# An antibody Fv against a PqqD family protein from Leifsonia shinshuensis

Target: MVHRHARAVVSVETAAGRWAVADVTDFRQFVLTGTSGALWRSFDGHAPDGELVDRLLAAYPGHPASARAECRALIDELVTLRLLEPTHRPEQEQADDAGNGAAR

Starting Fv, with heavy (HC) and light (LC) chains each numbered sequentially: VH: QVQLQESGPGLVAPSQSLSITCTVSGFPSTSGNLNWVRQPPGKGLEWLGMIFPIEPNTYNSALKSRLSISKDNSKSQVFLKMNSLHTDDTARYYCARNENAAIRYWGQGTTLTVSS VL: DIVLTQSPASLSASVGETVTITCRASGNIGFYLAWYQQKQGKSPQLLVYYEGYLVDGVPSRFSGSGSGTQYSLKINSLQPDDFGSYYCQHYYGLPYTFGGGTKLEIK

Computed backbone of the complex, before any changes:
């Protein structure tokens, strides 16, 4: 799945890997640190989430076996809170280049 | 492989309190967005609440004064507590975990009967 | 809270028919809609998320769609294994809510 920062969300990096995040429509406020803070900038609407997690974990080759699942759980939290949103419509992602045309 | 199993008291008297345990396996942590959902006999699904890895829990608006969800990561367990039980709380109770923000992995459920 | 209204409440159909189940949201939920199947005596299973994405292993004869605040689950060429109850559920923020369900029975 590919995500971007939700359109209603603004954010400011207050220290390396630490983000102040706000939804400007309902005034919810968040501080992202740790893994979600480290990943936050990388959600640019282009890279799949799995690739972002792979790149993060590659910087820590001694990471625990649970680290991938924990990263995905934190991404799911950000999506559930609507701080991240998907960048593609479902039918655009379902179409493939093998004879289905350019609807993607 | 994610596996979820609910366990609870089965039968409880009205006005008492409920505690149901969800035991999570198939990954090393109870971390993740975990939901509680109930289904009265012959009726539809009702979402009860969610526990997050970091953020505060969220609950069904009509029931939130009676609900709390907590976790014990050392035991890979999540708990649903409900106070002031009524016979209307008779249902099958599920724990269920998100993937891609949708509710993806469901336990088998445990039945609670609230009766005198 | 968002209310999801499913229709029909029950539906009888024969193997091989095509059926459509609908879900109407009381407010804008975008594509944040999922569909679940529940067979008698079993736990619900996710079929469709983000309006139209199929869960891996779900047959392609299932499809989800939406326009405005109305959403549909279409099942082409019904098989015996497809009978049971179907629920829509939104996840456009919290709280989550489910539709009232549609019972699909063999004719």
């Amino acid at each position: 799945m590919v995500h971007r920062h939700a359109r209603a969300v603004v954010s400011v990096e207050t220290a390396a890997g630490r983000w102040a995040v706000a939804d400007v429509t309902d005034f919810r406020q968040f501080v992202l640190t740790g893994t979600s803070g480290a990943l936050w900038r990388s959600f640019d609407g282009h890279a799949p989430d799995g690739e972002l997690v792979d790149r993060l974990l590659a910087a820590y080759p001694g990471h625990p076996a649970s680290a991938r699942a924990e990263c995905r759980a934190l991404i799911d939290e950000l999506v559930t809170l609507r701080l991240l949103e998907p960048t593609h419509r479902p039918e655009q992602e379902q179409a493939d280049d093998a004879g289905n045309g350019a609807a993607r | 492989q994610v596996q979820l199993q609910e366990s609870g008291p089965g039968l409880v008297a009205p006005s008492q309190s409920l505690s149901i345990t969800c035991t999570v396996s198939g990954f090393p942590s109870t971390s993740g967005n975990l939901n509680w959902v109930r289904q009265p006999p012959g009726k539809g699904l009702e979402w009860l609440g969610m526990i997050f890895p970091i953020e505060p829990n969220t609950y069904n608006s009509a029931l939130k004064s009676r609900l709390s969800i907590s976790k014990d990561n050392s035991k890979s367990q999540v708990f649903l507590k409900m106070n002031s039980l009524h016979t209307d709380d008779t249902a099958r109770y599920y724990c269920a975990r998100n993937e891609n923000a949708a509710i993806r992995y469901w336990g088998q459920g445990t039945t609670l009967t609230v009766s005198s | 809270d968002i209310v999801l209204t499913q229709s029909p409440a029950s539906l009888s159909a024969s193997v091989g028919e095509t059926v459509t189940i609908t879900c109407r949201a009381s407010g804008n939920i975008g594509f944040y809609l999922a569909w679940y199947q529940q067979k008698q005596g079993k736990s619900p299973q996710l079929l469709v998320y983000y309006e139209g994405y199929l869960v891996d292993g779900v047959p392609s004869r299932f499809s989800g769609s939406g326009s405005g605040t109305q959403y549909s689950l279409k099942i082409n060429s019904l098989q015996p294994d497809d009978f049971g109850s179907y629920y829509c559920q939104h996840y456009y923020g919290l709280p989550y809510t489910f539709g009232g369900g549609t019972k699909l029975e063999i004719k």

All structures here are computed models, and the binding outcomes are predicted from them rather than measured.

## LC position 53

By the model's reckoning, the LC Y53Q candidate is a far weaker binder than the baseline, the best design so far. In CDR-L2, LC Y53 rests against target residues M1 and P90 (target residues carry no chain label). Glutamine yields no reliable bound model, perhaps because its polar amide poorly replaces a ring against these nonpolar partners.

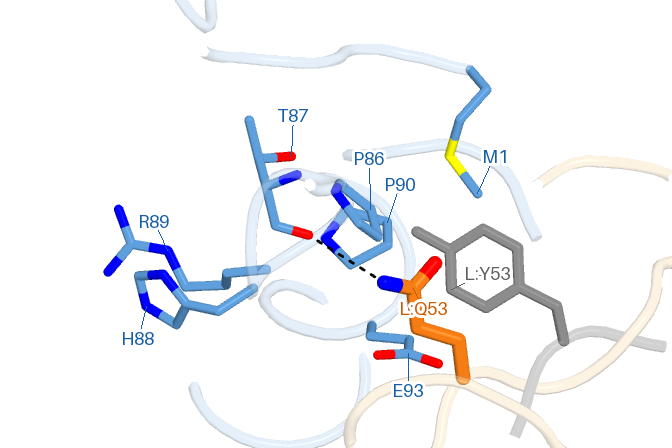
LC Y53Q near target M1 and P90, with the old side chain gray, the new one orange and target residues blue. Here and below, any dashes link polar atoms that lie close in one sampled model; some don't hold up in repeat predictions, and the text doesn't count them.

Introduce LC Y53E with LC Y92F and what you get is a steep decline in predicted binding. The first substitution puts a charge where the ring met M1 and P90; the second removes the hydroxyl from a CDR-L3 tyrosine lying against R82. Again no dependable complex emerges, and the substitutions cannot be judged separately.

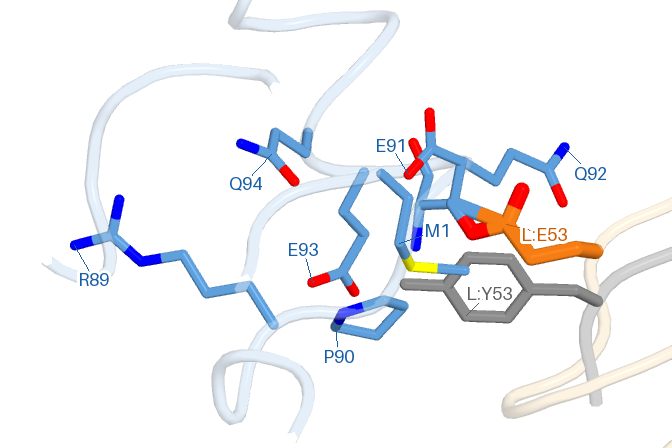
LC Y53E with target M1, P90 and E91.

## CDR-H3 and the neighboring loops

HC N98L is likely an improvement. Both asparagine and leucine only graze D76 and T80 from this CDR-H3 position. Nearby, HC S31 gains contact with E70 and LC Y96 with T80, while HC N33 loses its hydrogen bonds to D76 and T80 and its packing on E77. These contacts offer no clear explanation, so the benefit may be indirect. The substitution enters the baseline.

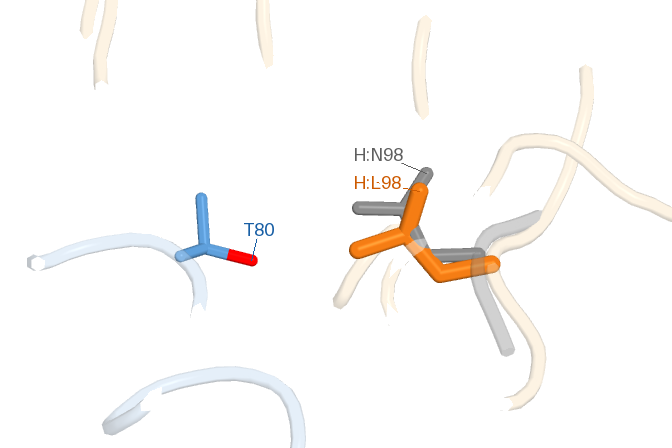
HC N98L beside target T80.

For the candidate combining LC F31L and LC Y96G, we'd expect binding to be weaker than the baseline's. In CDR-L1, phenylalanine covers P86 and R89, whereas leucine only brushes P86 and P90. In CDR-L3, glycine gives up the tyrosine's contact with T80. The Fv shifts, gaining LC contacts with M1 and R82 but losing HC contacts with S66 and D76. Either missing ring could be responsible.

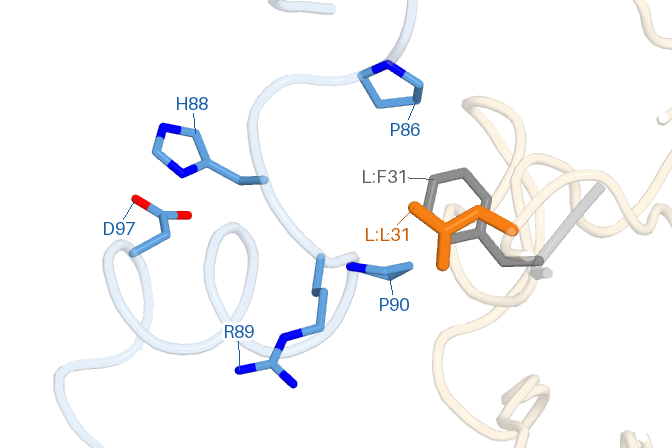
LC F31L with target P86, R89 and P90.

## CDR-L2 and CDR-H2

The model rates the LC Y50P candidate a far weaker binder than the baseline. LC Y50 lies against M1 and P86 from CDR-L2, and with proline no credible binding arrangement is found. Proline both removes the aromatic surface and constrains the backbone, and either effect could matter.

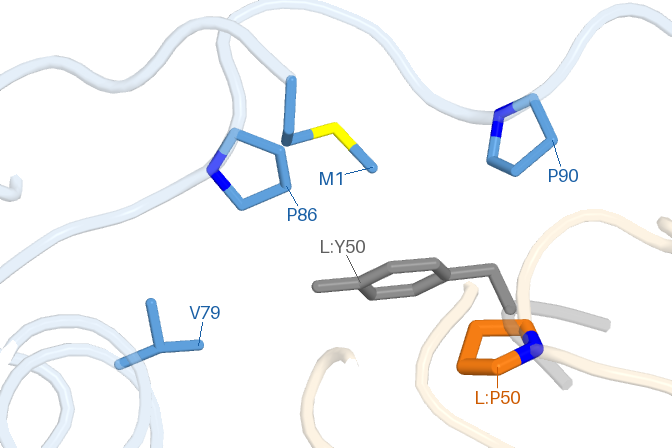
LC Y50P laid onto the earlier design's pose, with target M1 and P86.

Introduce HC P53V and HC I54R, both in CDR-H2, and predicted binding improves. Proline contacts L74 and E77; valine contacts A73 and L74 and forms a backbone hydrogen bond to E77, plausibly using the NH group that proline lacks. Arginine keeps isoleucine's L74 contact and backbone bond to E77, trading packing on E77 for a hydrogen bond to T33. HC S31 loses contact with E70, and HC E55 sits close to the similarly charged E77. Both substitutions are carried forward, with neither credited alone.

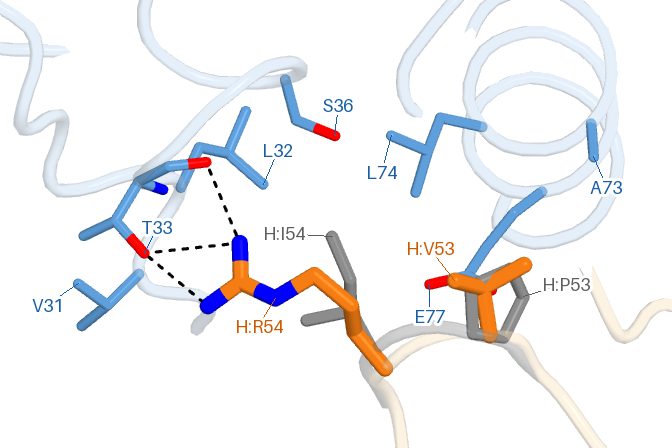
HC P53V and HC I54R with target T33, A73, L74 and E77.

Combining LC Y50D with LC Y53L is likely a major setback. The tyrosines contact M1 and P86, and P90, respectively. In their absence the Fv shifts, and both new side chains settle against H88, the aspartate also hydrogen bonding to it. That seems a poor exchange for broad nonpolar contact, although the individual effects are unresolved.

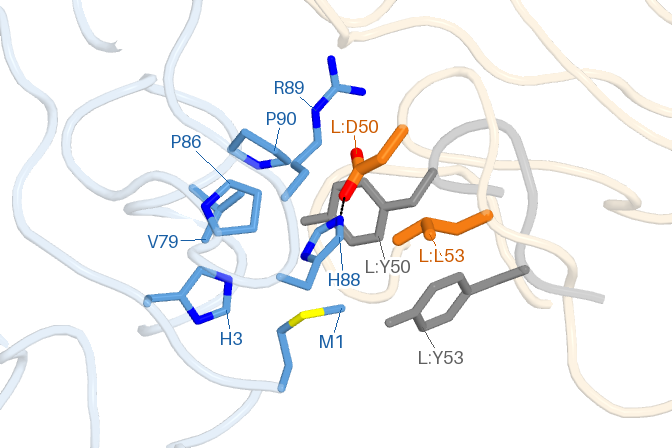
LC Y50D and LC Y53L with target M1, P86, H88 and P90.

## Along the target helix

For the LC Y96W candidate, we'd expect binding on par with the baseline's. Tyrosine now both packs against T80 and hydrogen bonds to it. Tryptophan keeps only the packing, and HC N100 loses its backbone bond to D76. Ring contact may therefore matter more here than the hydroxyl. Tyrosine stays.

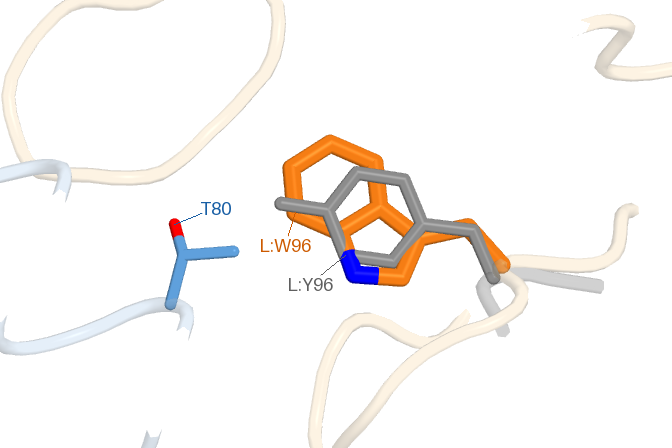
LC Y96W beside target T80.

By the model's reckoning, the HC S31W candidate is about as good a binder as the baseline. The CDR-H1 serine scarcely reaches A73, while tryptophan lies against A69 and E70. Elsewhere, HC E55 loses its backbone bond to E77. The added surface brings no evident net benefit, and serine is retained.

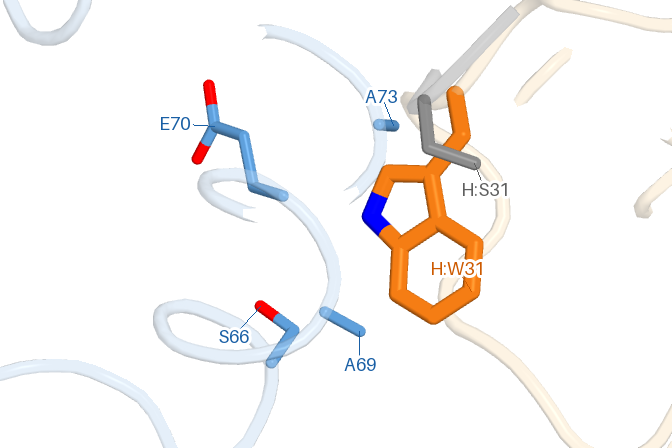
HC S31W with target A69, E70 and A73.

Introduce HC E55F and what you get is an improvement in predicted binding. The CDR-H2 glutamate touches L81 and makes a backbone bond to E77, but also brings negative charge close to that acidic residue. Phenylalanine loses the bond and nestles among F30, L32, L74, E77, L78 and L81, where strand and helix side chains form a largely hydrophobic patch. Filling this patch and relieving repulsion probably both help. HC S31 also gains contact with A69 and E70, and HC V53 trades A73 and L74 for E77. Phenylalanine joins the baseline.

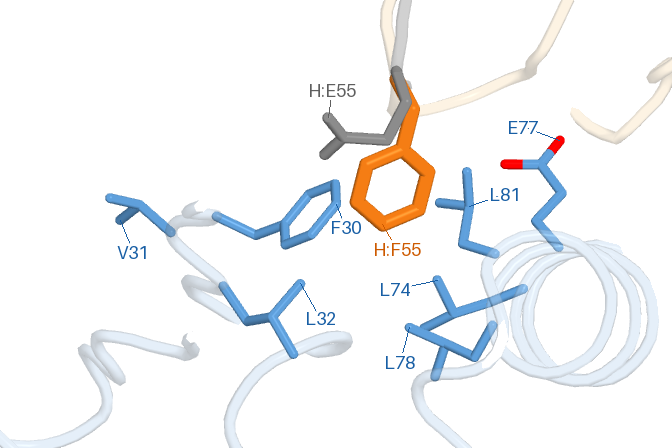
HC E55F among target F30, L32, L74, E77, L78 and L81.

HC F55K is likely a severe setback. Lysine touches E77 and L81 and hydrogen bonds to the V31 backbone, but abandons F30, L32, L74 and L78. HC S31 also leaves A69 and E70. A positive charge near E77 might seem attractive, yet no salt bridge forms, suggesting that the site rewards nonpolar coverage more than opposite charge.

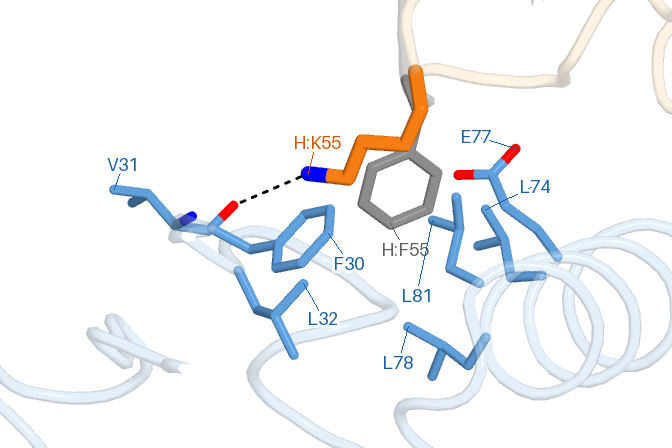
HC F55K with target F30, V31, E77 and L81.

## The target's C-terminal loop and helix face

For the candidate with HC N100D and LC Y53I, we'd expect binding to be stronger than the baseline's. In CDR-H3, aspartate loses asparagine's backbone bond to D76 and hardly meets that residue. In CDR-L2, tyrosine by now touches only E91, whereas isoleucine lies along P90, E91 and Q92. LC L54 adds a backbone bond to Q92, and LC F31 reaches P90. A compact nonpolar side chain may let these loops fit more closely, but the effect is not isolated. Both substitutions are kept.

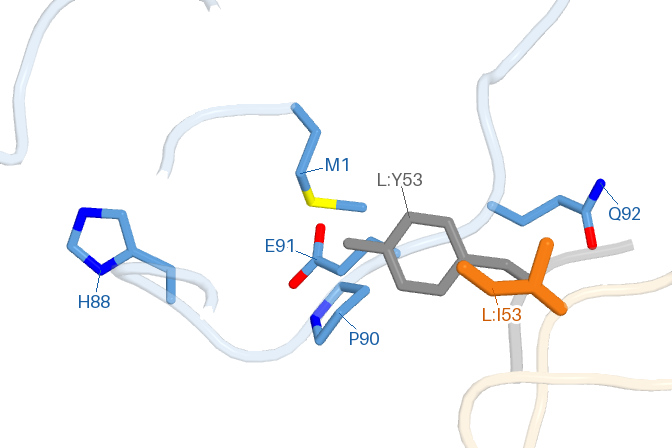
LC Y53I with target P90, E91 and Q92.

The model makes the candidate with HC S31T and HC R54Y roughly as good a binder as the baseline. Threonine loses serine's contacts with A69 and E70. Arginine, in this baseline, forms a hydrogen bond to S36 and a salt bridge with E70; tyrosine instead hydrogen bonds to the E70 backbone. Both keep the L74 contact and the backbone bond to E77, so the salt bridge appears replaceable. The baseline stands.

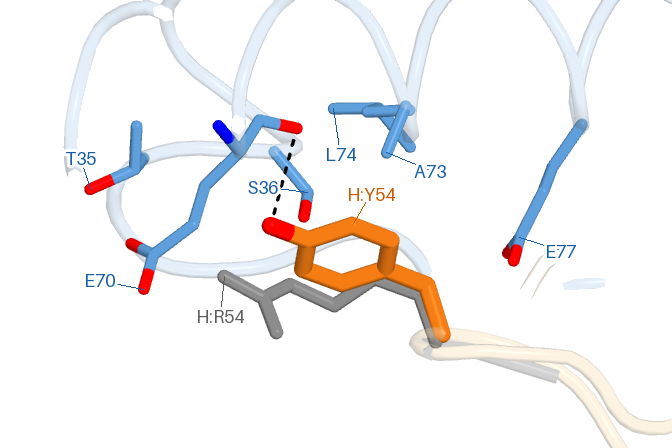
HC R54Y with target S36, E70, L74 and E77.

Introduce HC F55H with LC Y96A and predicted binding declines. Histidine keeps F30, E77 and L81 and adds a backbone bond to E77, but its smaller, more polar ring misses L32, L74 and L78. Alanine forfeits the tyrosine's packing and hydrogen bond at T80, and elsewhere HC F52 loses L81. Either substitution could account for the decline.

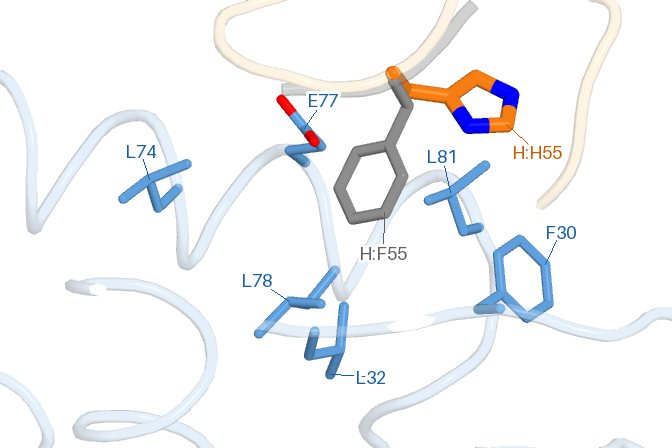
HC F55H with target F30, L32, L74, E77, L78 and L81.

HC P28S together with HC S31E is likely a wash. In CDR-H1, proline touches S66 and A69, and serine touches A69 and E70; neither replacement holds a lasting contact. HC T30 also leaves E70, while HC V53 gains L74 and HC F55 loses it. This edge of the interface seems to contribute little, and neither substitution is adopted.

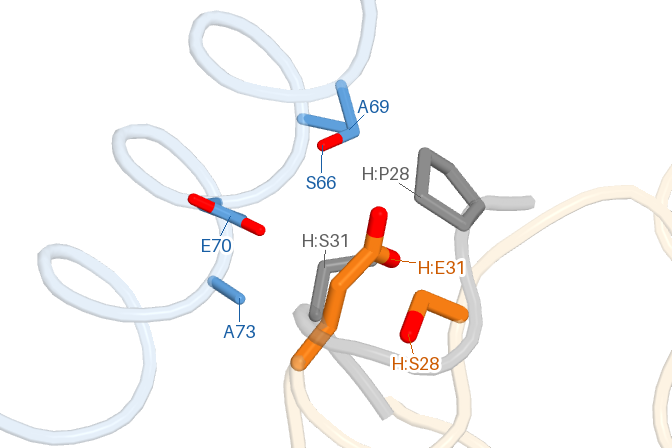
HC P28S and HC S31E with target S66, A69 and E70.

## The whole interface

The best design carries HC N98L, P53V, I54R, E55F and N100D, plus LC Y53I. Its interface is modeled with confidence, and it is predicted to bind far better than the starting Fv.

Final sequence: VH: QVQLQESGPGLVAPSQSLSITCTVSGFPSTSGNLNWVRQPPGKGLEWLGMIFVRFPNTYNSALKSRLSISKDNSKSQVFLKMNSLHTDDTARYYCARLEDAAIRYWGQGTTLTVSS VL: DIVLTQSPASLSASVGETVTITCRASGNIGFYLAWYQQKQGKSPQLLVYYEGILVDGVPSRFSGSGSGTQYSLKINSLQPDDFGSYYCQHYYGLPYTFGGGTKLEIK

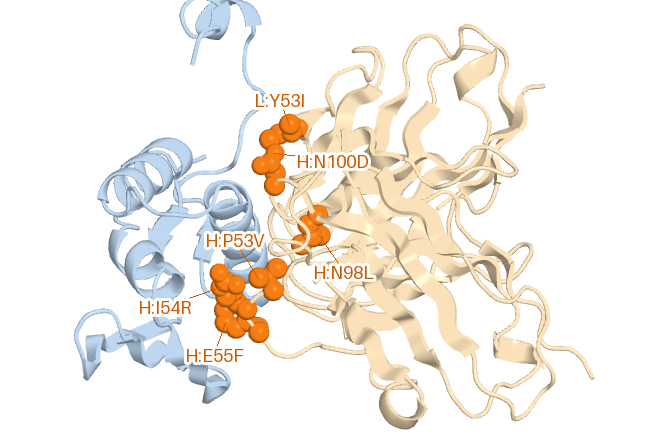
The final complex, with the target pale blue, the binder pale orange and the side chains that differ from the start as orange spheres.

The predictions favor a large hydrophobic ring at HC 55, covering target F30, L32, L74, L78 and L81; glutamate and lysine both do worse. Beside it, HC F52 packs on E77, T80 and L81, while HC 53 and 54 offer backbone hydrogen bonds to E77. Valine with arginine suits this pair, and tyrosine also appears acceptable at HC 54. Leucine is favored at HC 98 despite little direct contact.

On the light chain, the predictions favor tyrosine at LC 50 against M1 and P86, and a nonpolar side chain at LC 53 near P90, with isoleucine doing best when accompanied by HC D100. Tyrosine or tryptophan serves at LC 96 against T80. Proline at LC 50 and glutamine at LC 53 are best avoided. The evidence against acidic residues at those positions, and against shrinking LC F31 or LC Y96, is less certain because it comes from paired substitutions. HC 28 and 31 appear tolerant, with no predicted gain from the replacements tried.